User: The target is an SCP2 domain-containing protein from Parvularculaceae.

Target sequence: MEELLAQAGDYFRRRFDGVIRIEIDNASSAIWVDGRTEPPVVSMQAPENVSSDFCLWRTSSNTLTRILSPETRRLEGAYIAGRLAISGDMAVMSRLEIGEE

Starting nanobody sequence: QVQLQESGGGLVQPGGSLRLSCTASESISLPSILGWYRQISGKERELVARIILVFNRIDYSDSVKGRFTITRDNTKNTVYLQMNSLKRGDTAVYYCNALLPGYGSSEDIWGQGTQVTVSS

Modelled complex:
């Protein structure tokens, strides 16, 4: 968990005007990414004033480790293959500036 | 269940253009991946172009880049494939596809196909 939290902190570098909750299979805690600030704040605690309409990621720890690596396009590949589920406020994903090509 | 209807196929000379249309029977949601595949006789079905709605991203196969353009009209539940500078090697049955990713699985919805023939 601590390693994934650190990776997420390095991965989410730009404000995206939303909140992502990352649920990890068989984990006791989720990772929250508050992109309403620059830089985004990554924490295991839910941010204040979060509506019920946040972007939800569901994935495994192995898939998340690969997504958060410096290589590009792993996020899209995981989604297409069904290794990452995205729901809730999905409009966040079009505003996310990460690992282009 | 969502149904896809293709139109716009036909016979065209090399260098010509065609525009394919694919209309969905219901609105297509953000989770969907919309695209065109083709099957050249004697070969496996291959990706031509797709739109990944969640990421606002378009992918093209290398063989069609710069010649084909995929677009979407959300108000008409329609996806288009503009095919320019057509070559004999583009002769195939073209299929519209909607891929619905799920966690641990995914489901494809296919149209019936439309024939494109490039011949002089």
């Amino acid at each position: 968990m601590e390693e994934l939290l650190a990776q997420a902190g390095d991965y989410f570098r730009r404000r995206f005007d939303g909140v992502i909750r990352i649920e990890i299979d068989n984990a006791s805690s989720a990772i929250w990414v508050d992109g309403r600030t620059e830089p985004p704040v990554v924490s295991m605690q839910a941010p204040e004033n979060v509506s019920s309409d946040f972007c939800l990621w569901r994935t495994s720890s192995n898939t998340l480790t690969r997504i958060l690596s410096p290589e590009t396009r792993r996020l899209e590949g995981a989604y297409i293959a069904g290794r990452l589920a995205i729901s809730g406020d999905m409009a966040v994903m079009s505003r996310l500036e990460i690992g282009e090509e | 269940q969502v149904q896809l209807q293709e139109s716009g196929g036909g016979l065209v000379q090399p260098g010509g253009s065609l525009r394919l249309s694919c209309t969905a029977s219901e609105s297509i949601s953000l989770p969907s991946i919309l695209g065109w595949y083709r099957q050249i006789s004697g070969k496996e079905r291959e990706l031509v172009a797709r739109i990944i709605l969640v990421f606002n991203r378009i992918d093209y196969s290398d063989s069609v880049k710069g010649r084909f353009t995929i677009t979407r009209d959300n108000t008409k539940n329609t996806v288009y494939l503009q095919m320019n500078s057509l070559k004999r090697g583009d002769t195939a049955v073209y299929y519209c596809n909607a891929l619905l990713p799920g966690y641990g699985s995914s489901e494809d919805i296919w149209g019936q196909g439309t024939q494109v023939t490039v011949s002089s």

Model: All structures and binding effects discussed here are computed predictions, and none has been measured.

User: Numbering sequentially along each chain, the first design makes S32→G, R50→K, Y103→G and G104→N in the nanobody. S32 and R50 graze target Y79 and I80, respectively. In CDR3, Y103 hydrogen-bonds to target D25 and the S60 backbone and rests against D25, R58, T59, R83 and A85, while G104 makes a backbone hydrogen bond with target G82. What happens?

Model: The design is predicted to bind far worse, with no reliable placement on the target. Losing the well-connected tyrosine is a plausible cause, but the four substitutions cannot be separated. The starting nanobody remains the parent sequence, the best so far.

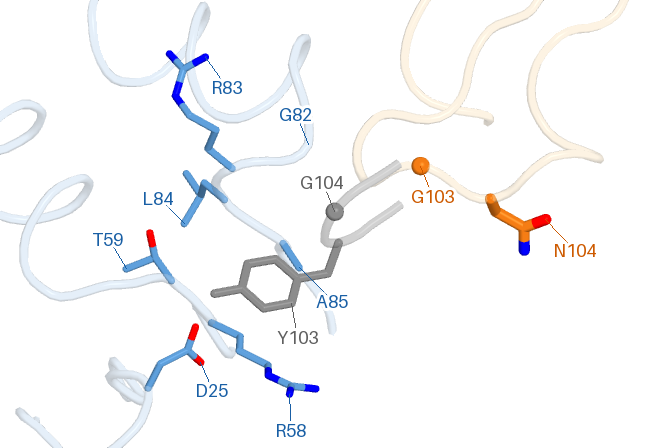
Y103→G and G104→N overlaid on the parent's pose near target D25, R58, T59 and G82, with old side chains gray, new ones orange and target residues blue. Here and below, any dashes link polar atoms that lie close in one sampled model; the description keeps to bonds found in a majority of the models.

User: What about G102→S? This CDR3 glycine only brushes target G82.

Model: Predicted binding is about the same, so the substitution is not kept. Serine also just brushes G82. A salt bridge between binder D59 and target R73 disappears, apparently at little cost.

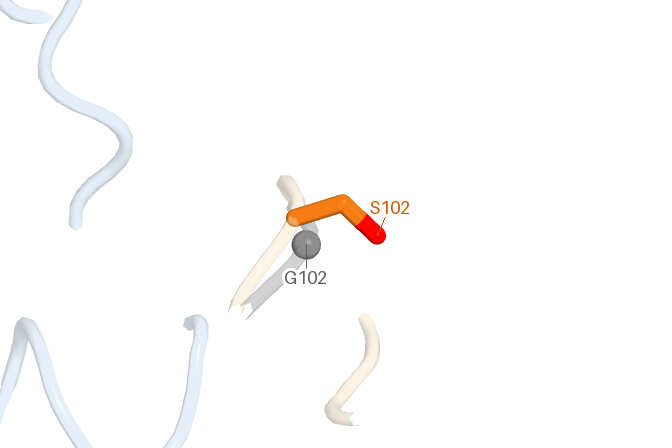
G102→S, with no target residue near enough to draw.

User: In CDR2, F55 lies against L75, E76, Y79 and M93 on the target's helices. How does F55→N fare?

Model: It is predicted to bind much worse and is dropped. No dependable pose emerges, probably because a small polar amide cannot replace a phenyl ring on this largely hydrophobic patch.

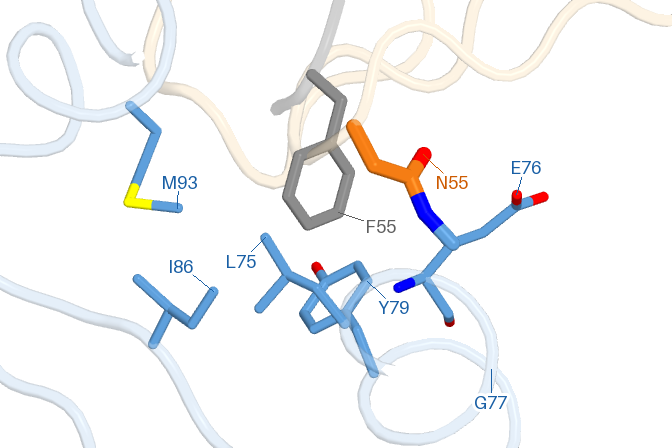
F55→N beside target L75, E76, Y79 and M93.

User: Next come P31→N, V54→L, L99→R and G104→P. P31 in CDR1 has a backbone hydrogen bond to target Y79 and touches M90. V54 in CDR2 contacts target Y79, M90 and M93. L99 skims target I80, and G104 has its backbone bond to G82.

Model: This design is predicted to bind better and becomes the parent sequence. N31 keeps the proline's contacts and adds a hydrogen bond to the backbone of target I86, which the longer L54 also reaches. R99 still only skims I80, P104 gives up the G82 bond, and the D59 salt bridge to target R73 is lost. The new contacts with I86 may explain the gain, though no single substitution can be credited yet.

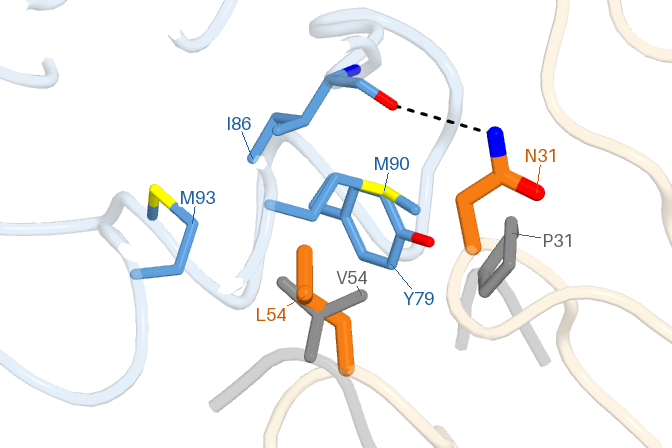
V54→L and P31→N with target Y79, I86, M90 and M93.

User: What follows from L53→P, L54→A, R99→K and Y103→L? L53 has no lasting target contact, and R99 hardly meets I80. L54 sits against target Y79, I86, M90 and M93, and Y103 is hydrogen-bonded in its site by target D25 and S60.

Model: The prediction is for far worse binding, and the parent sequence stands. A54 loses I86 and M90, and L103 has no stable contact. P53 and K99 engage the target no more than their predecessors, although binder P101 now touches M90. Shrinking two interface side chains probably hurts, and proline might also strain CDR2.

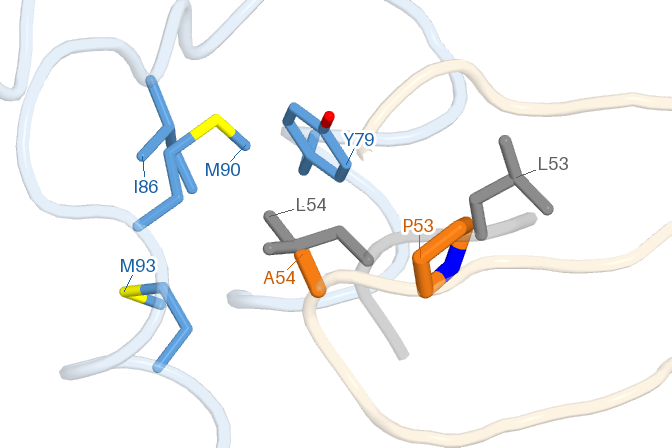
L54→A and L53→P near target Y79, I86, M90 and M93.

User: And L54→A alone, at that same cluster of target Y79, I86, M90 and M93?

Model: It is predicted to bind worse and is not kept. Alanine reaches only Y79, likely leaving the hydrophobic space unfilled. The loss is smaller than in the previous design, suggesting that the other substitutions there added to it.

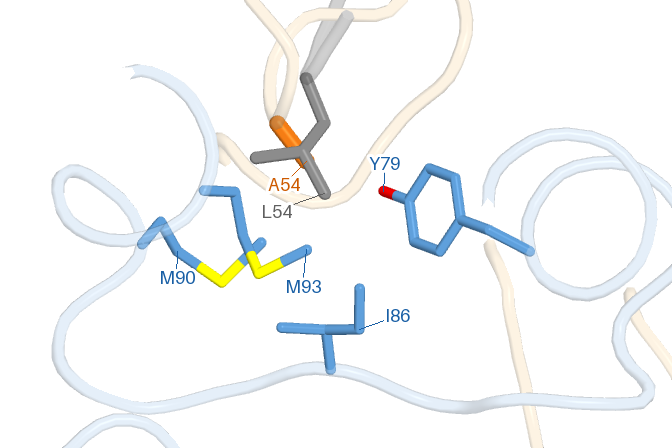
L54→A facing target Y79, I86, M90 and M93.

User: P101 in CDR3 leans on target Y79. What does P101→T do?

Model: The design is predicted to bind better, so T101 enters the parent sequence. Threonine leans on Y79 too, and binder L30 regains a contact with target M90 that it had at the start. Removing proline's constraint might let the loops settle, but the contacts offer no clear explanation.

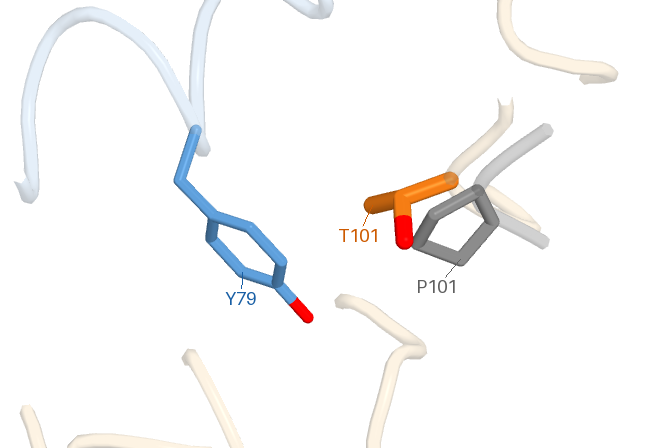
P101→T next to target Y79.

User: Consider F55→R with Y103→T. F55 covers target L75, E76, Y79 and M93, while Y103 contacts target D25, R58, T59, S60 and R83.

Model: Together they are predicted to bind far worse, yield no credible pose and are discarded. Arginine could in principle pair with E76, but it brings charge to a mostly nonpolar patch, and threonine lacks tyrosine's broad ring. Either could be responsible.

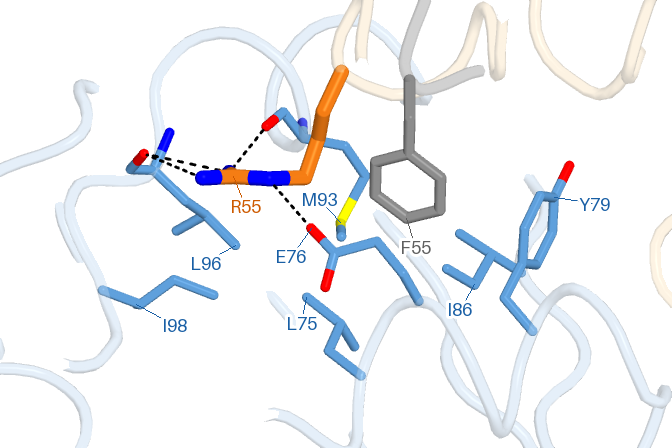
F55→R among target L75, E76, Y79 and M93.

User: How about N31→V, I33→F, R99→A and G102→R? N31 hydrogen-bonds with target Y79 and I86 and touches M90. I33 in CDR1 rests on target Y79 and I80. R99 grazes target I80, and G102 grazes G82 and A85.

Model: Much worse binding is predicted, so none carries forward. V31, A99 and R102 make no lasting contact, and F33 holds only I80. Binder I52 and T101 also lose Y79, and L30 loses M90. Such widespread loss suggests a displaced nanobody, perhaps because valine cannot make asparagine's side-chain bond or the bulkier residues do not fit.

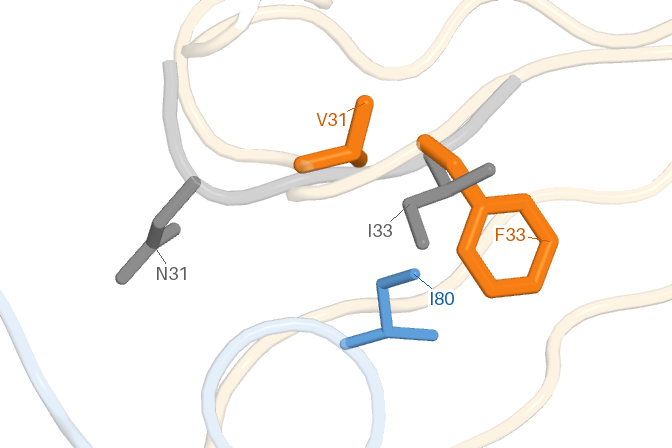
N31→V and I33→F near target I80, with the old binder overlaid on the new pose.

User: Another design combines N31→Q, I33→V, L54→V and P104→G. N31 bonds to target Y79 and I86, I33 contacts Y79 and I80, L54 fills the space by I86, M90 and M93, and P104 brushes G82.

Model: It is predicted to bind far worse and is set aside. Q31 preserves the asparagine's contacts, G104 restores the G82 backbone bond, and T101 trades packing for a hydrogen bond with Y79. However, V33 hardly reaches Y79 and I80, V54 loses I86, and binder R57 approaches the like-charged target R73. Thinner hydrophobic packing may outweigh the added bonds, though the cause is not isolated.

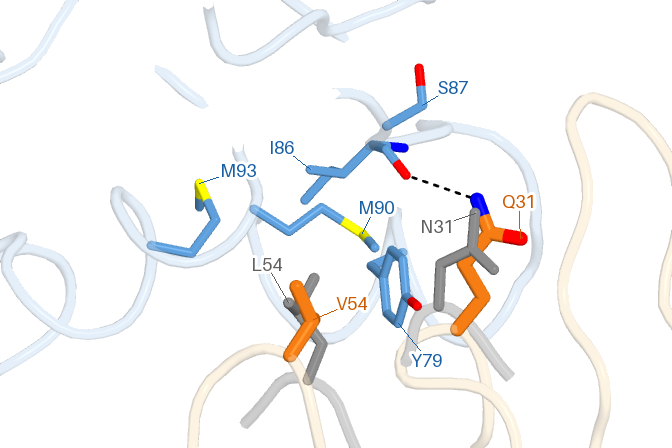
L54→V and N31→Q with target Y79, I86, S87, M90 and M93.

User: What of F55→V and Y103→E? The phenylalanine lies on the target's helical patch around L75 and M93, and the tyrosine by target D25, R58 and R83.

Model: This pair is predicted to bind far worse, with no trustworthy pose, and the parent sequence is unchanged. Valine is probably too short for the patch. Glutamate might attract the arginines, but it lacks a ring and could be repelled by D25. Their separate effects are unknown.

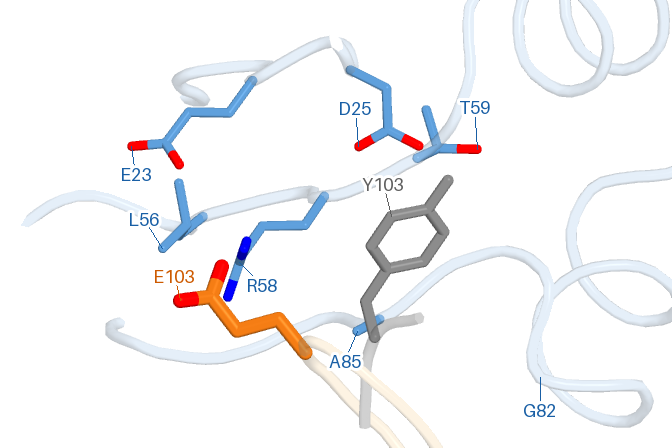
Y103→E overlaid on the parent's pose near target D25, R58 and T59.

User: S32 in CDR1 only skims target Y79, and G102 skims G82 and A85. What is predicted for S32→Y with G102→S?

Model: The design is predicted to bind better, and both join the parent sequence. Y32 still only skims Y79, and S102 only A85. Their neighbours change more: T101 moves from Y79 onto target G82 and A85, and Y103 settles against S60. The benefit may therefore come from reshaping CDR3. G102→S alone made little difference earlier, but in another background, so Y32 cannot take sole credit.

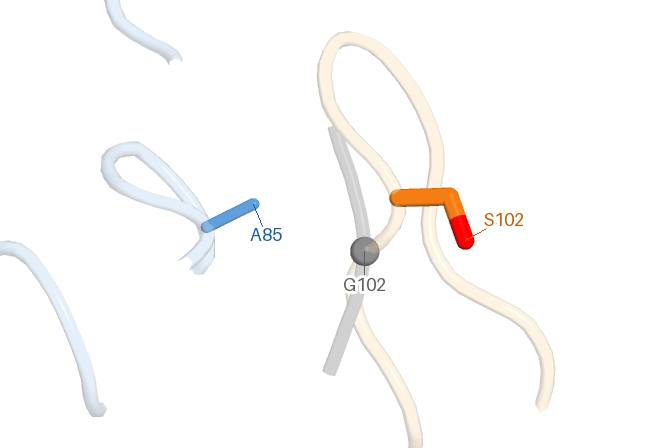
G102→S beside target A85.

User: What about N31→H, given asparagine's hydrogen bonds with target Y79 and I86 and its contact with M90?

Model: Histidine is predicted to bind far worse, so N31 stays. H31 touches target S87 and M90 but loses both bonds. T101 slips from G82 and A85 back to Y79, and R57 leaves target I80. The ring probably cannot adopt the amide's bonding geometry and nudges the interface out of place.

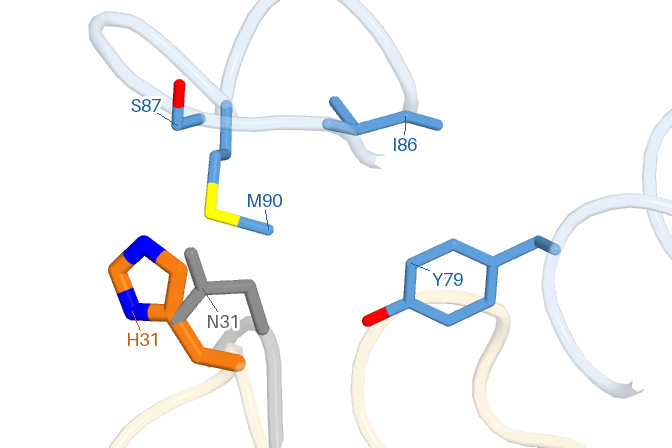
N31→H near target Y79, I86, S87 and M90.

User: L100 in CDR3 has no persistent target contact. Does L100→R matter?

Model: Predicted binding barely changes, and it is not adopted. R100 also stays clear of the target, which may explain the tolerance. Binder R99 gains a hydrogen bond to the backbone of target I80, without evident benefit.

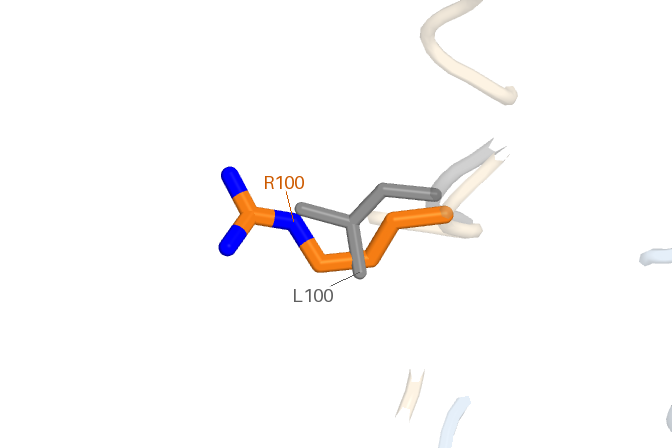
L100→R, with no target residue within drawing range.

User: And Y32→F with I52→V? Y32 brushes target Y79, while I52 in CDR2 rests on Y79 and I80.

Model: The design is predicted to bind about as well as the parent sequence, which is retained. Both replacements keep the same contacts, suggesting that the lost hydroxyl and methyl groups contribute little.

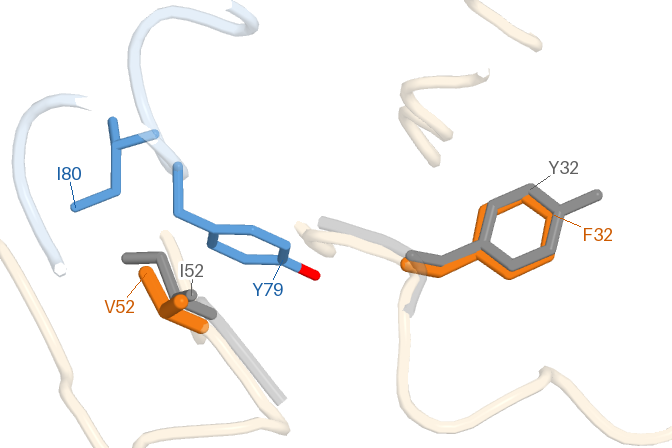
I52→V and Y32→F with target Y79 and I80.

User: Y103 now lies against target D25, R58, T59, S60 and R83, without its earlier hydrogen bonds. How does Y103→F do?

Model: No real change in binding is predicted, and Y103 stays. Phenylalanine touches the same residues, so in this parent sequence the ring appears to matter more than the hydroxyl.

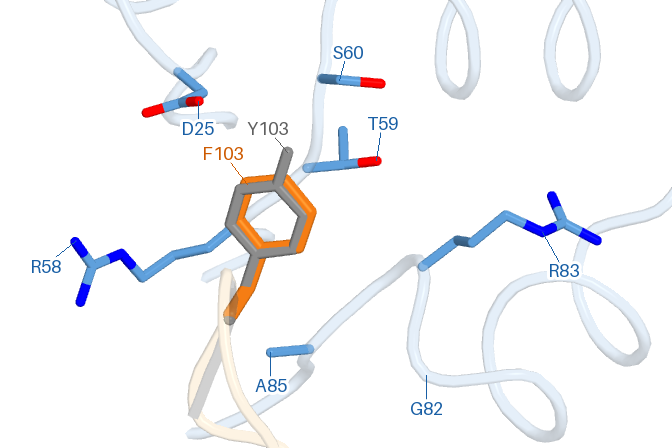
Y103→F among target D25, R58, T59, S60 and R83.

User: N31→P restores the starting residue, replacing the asparagine that bonds to target Y79 and I86. What is the result?

Model: It is predicted to bind worse and is not kept. Proline retains the Y79 backbone bond and the M90 contact but has no donor for I86. As with histidine, T101 returns to Y79 and R57 loses I80. This supports a role for the I86 bond, and histidine's larger predicted penalty may reflect losing the Y79 bond as well.

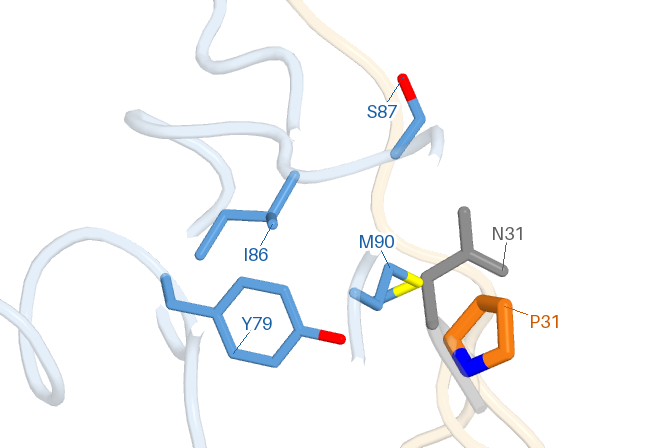
N31→P beside target Y79, I86, S87 and M90.

User: What happens with F55→I, where the ring contacts target L75, E76, Y79 and M93?

Model: Isoleucine is predicted to bind far worse, so F55 remains. I55 touches only E76. Since both polar asparagine and hydrophobic isoleucine fall short here, the patch likely needs the reach and flat shape of the ring.

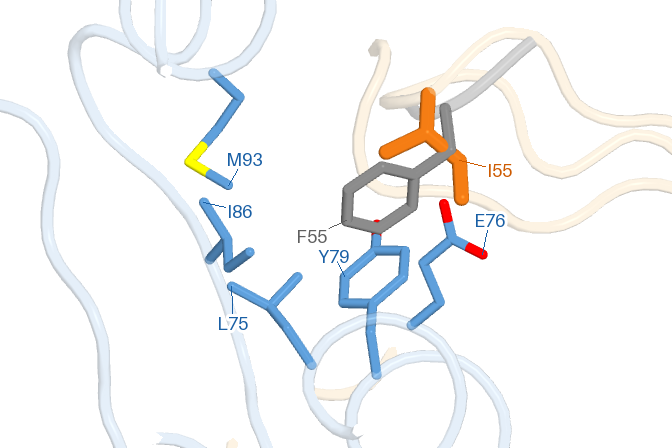
F55→I facing target L75, E76, Y79 and M93.

User: And I52→V by itself, against target Y79 and I80?

Model: It is predicted to bind much the same and is not carried forward. Valine keeps both contacts, so a slightly smaller hydrophobic side chain seems sufficient.

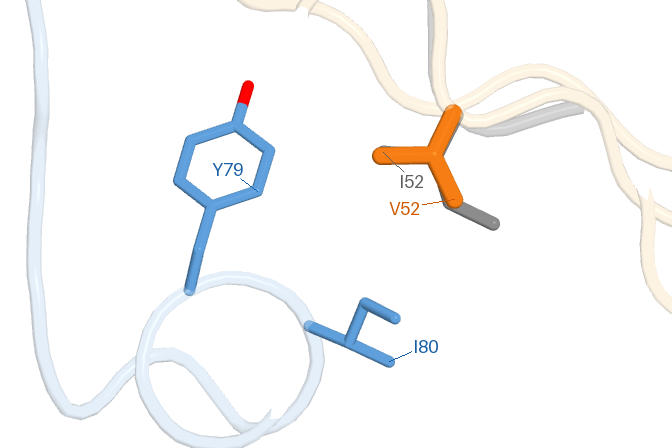
I52→V next to target Y79 and I80.

User: Which design is best overall, and what does this target want from a binder?

Model: The best carries P31→N, S32→Y, V54→L, L99→R, P101→T, G102→S and G104→P. It is predicted to bind far better than the starting nanobody, with a confidently modelled interface.

Final sequence: QVQLQESGGGLVQPGGSLRLSCTASESISLNYILGWYRQISGKERELVARIILLFNRIDYSDSVKGRFTITRDNTKNTVYLQMNSLKRGDTAVYYCNARLTSYPSSEDIWGQGTQVTVSS

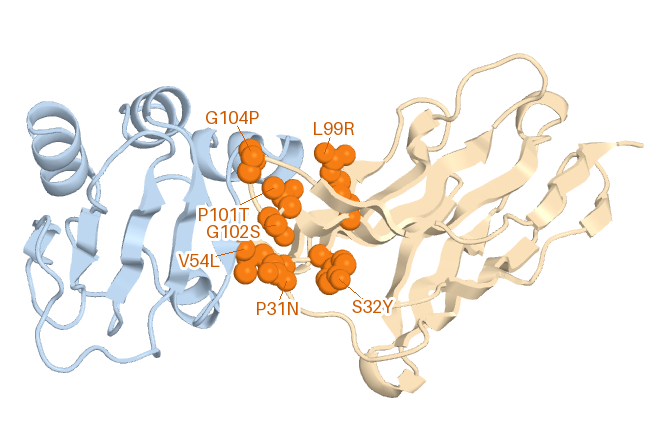
The final complex, with the target pale blue, the binder pale orange and side chains that differ from the start as orange spheres.

The predictions favor close hydrophobic packing around target Y79. That means phenylalanine at binder position 55 against L75, E76 and M93, and leucine at 54 reaching I86, M90 and M93. Binder I33 and I52 also rest on Y79, with valine tolerated at 52, and R57 forms a salt bridge with target E76. At binder position 31 they favor asparagine, which hydrogen-bonds to the backbone of target I86.

In CDR3 they favor threonine over proline at 101, and tyrosine or phenylalanine at 103 against target D25, R58, T59, S60 and R83. Y32 and S102 are favored as a pair, while position 100 tolerates arginine.

The substitutions to avoid, by these predictions, are asparagine or isoleucine at 55, alanine at 54, and histidine or proline at 31. Removing the ring at 103 also looks risky, although every design that does so contains other substitutions too.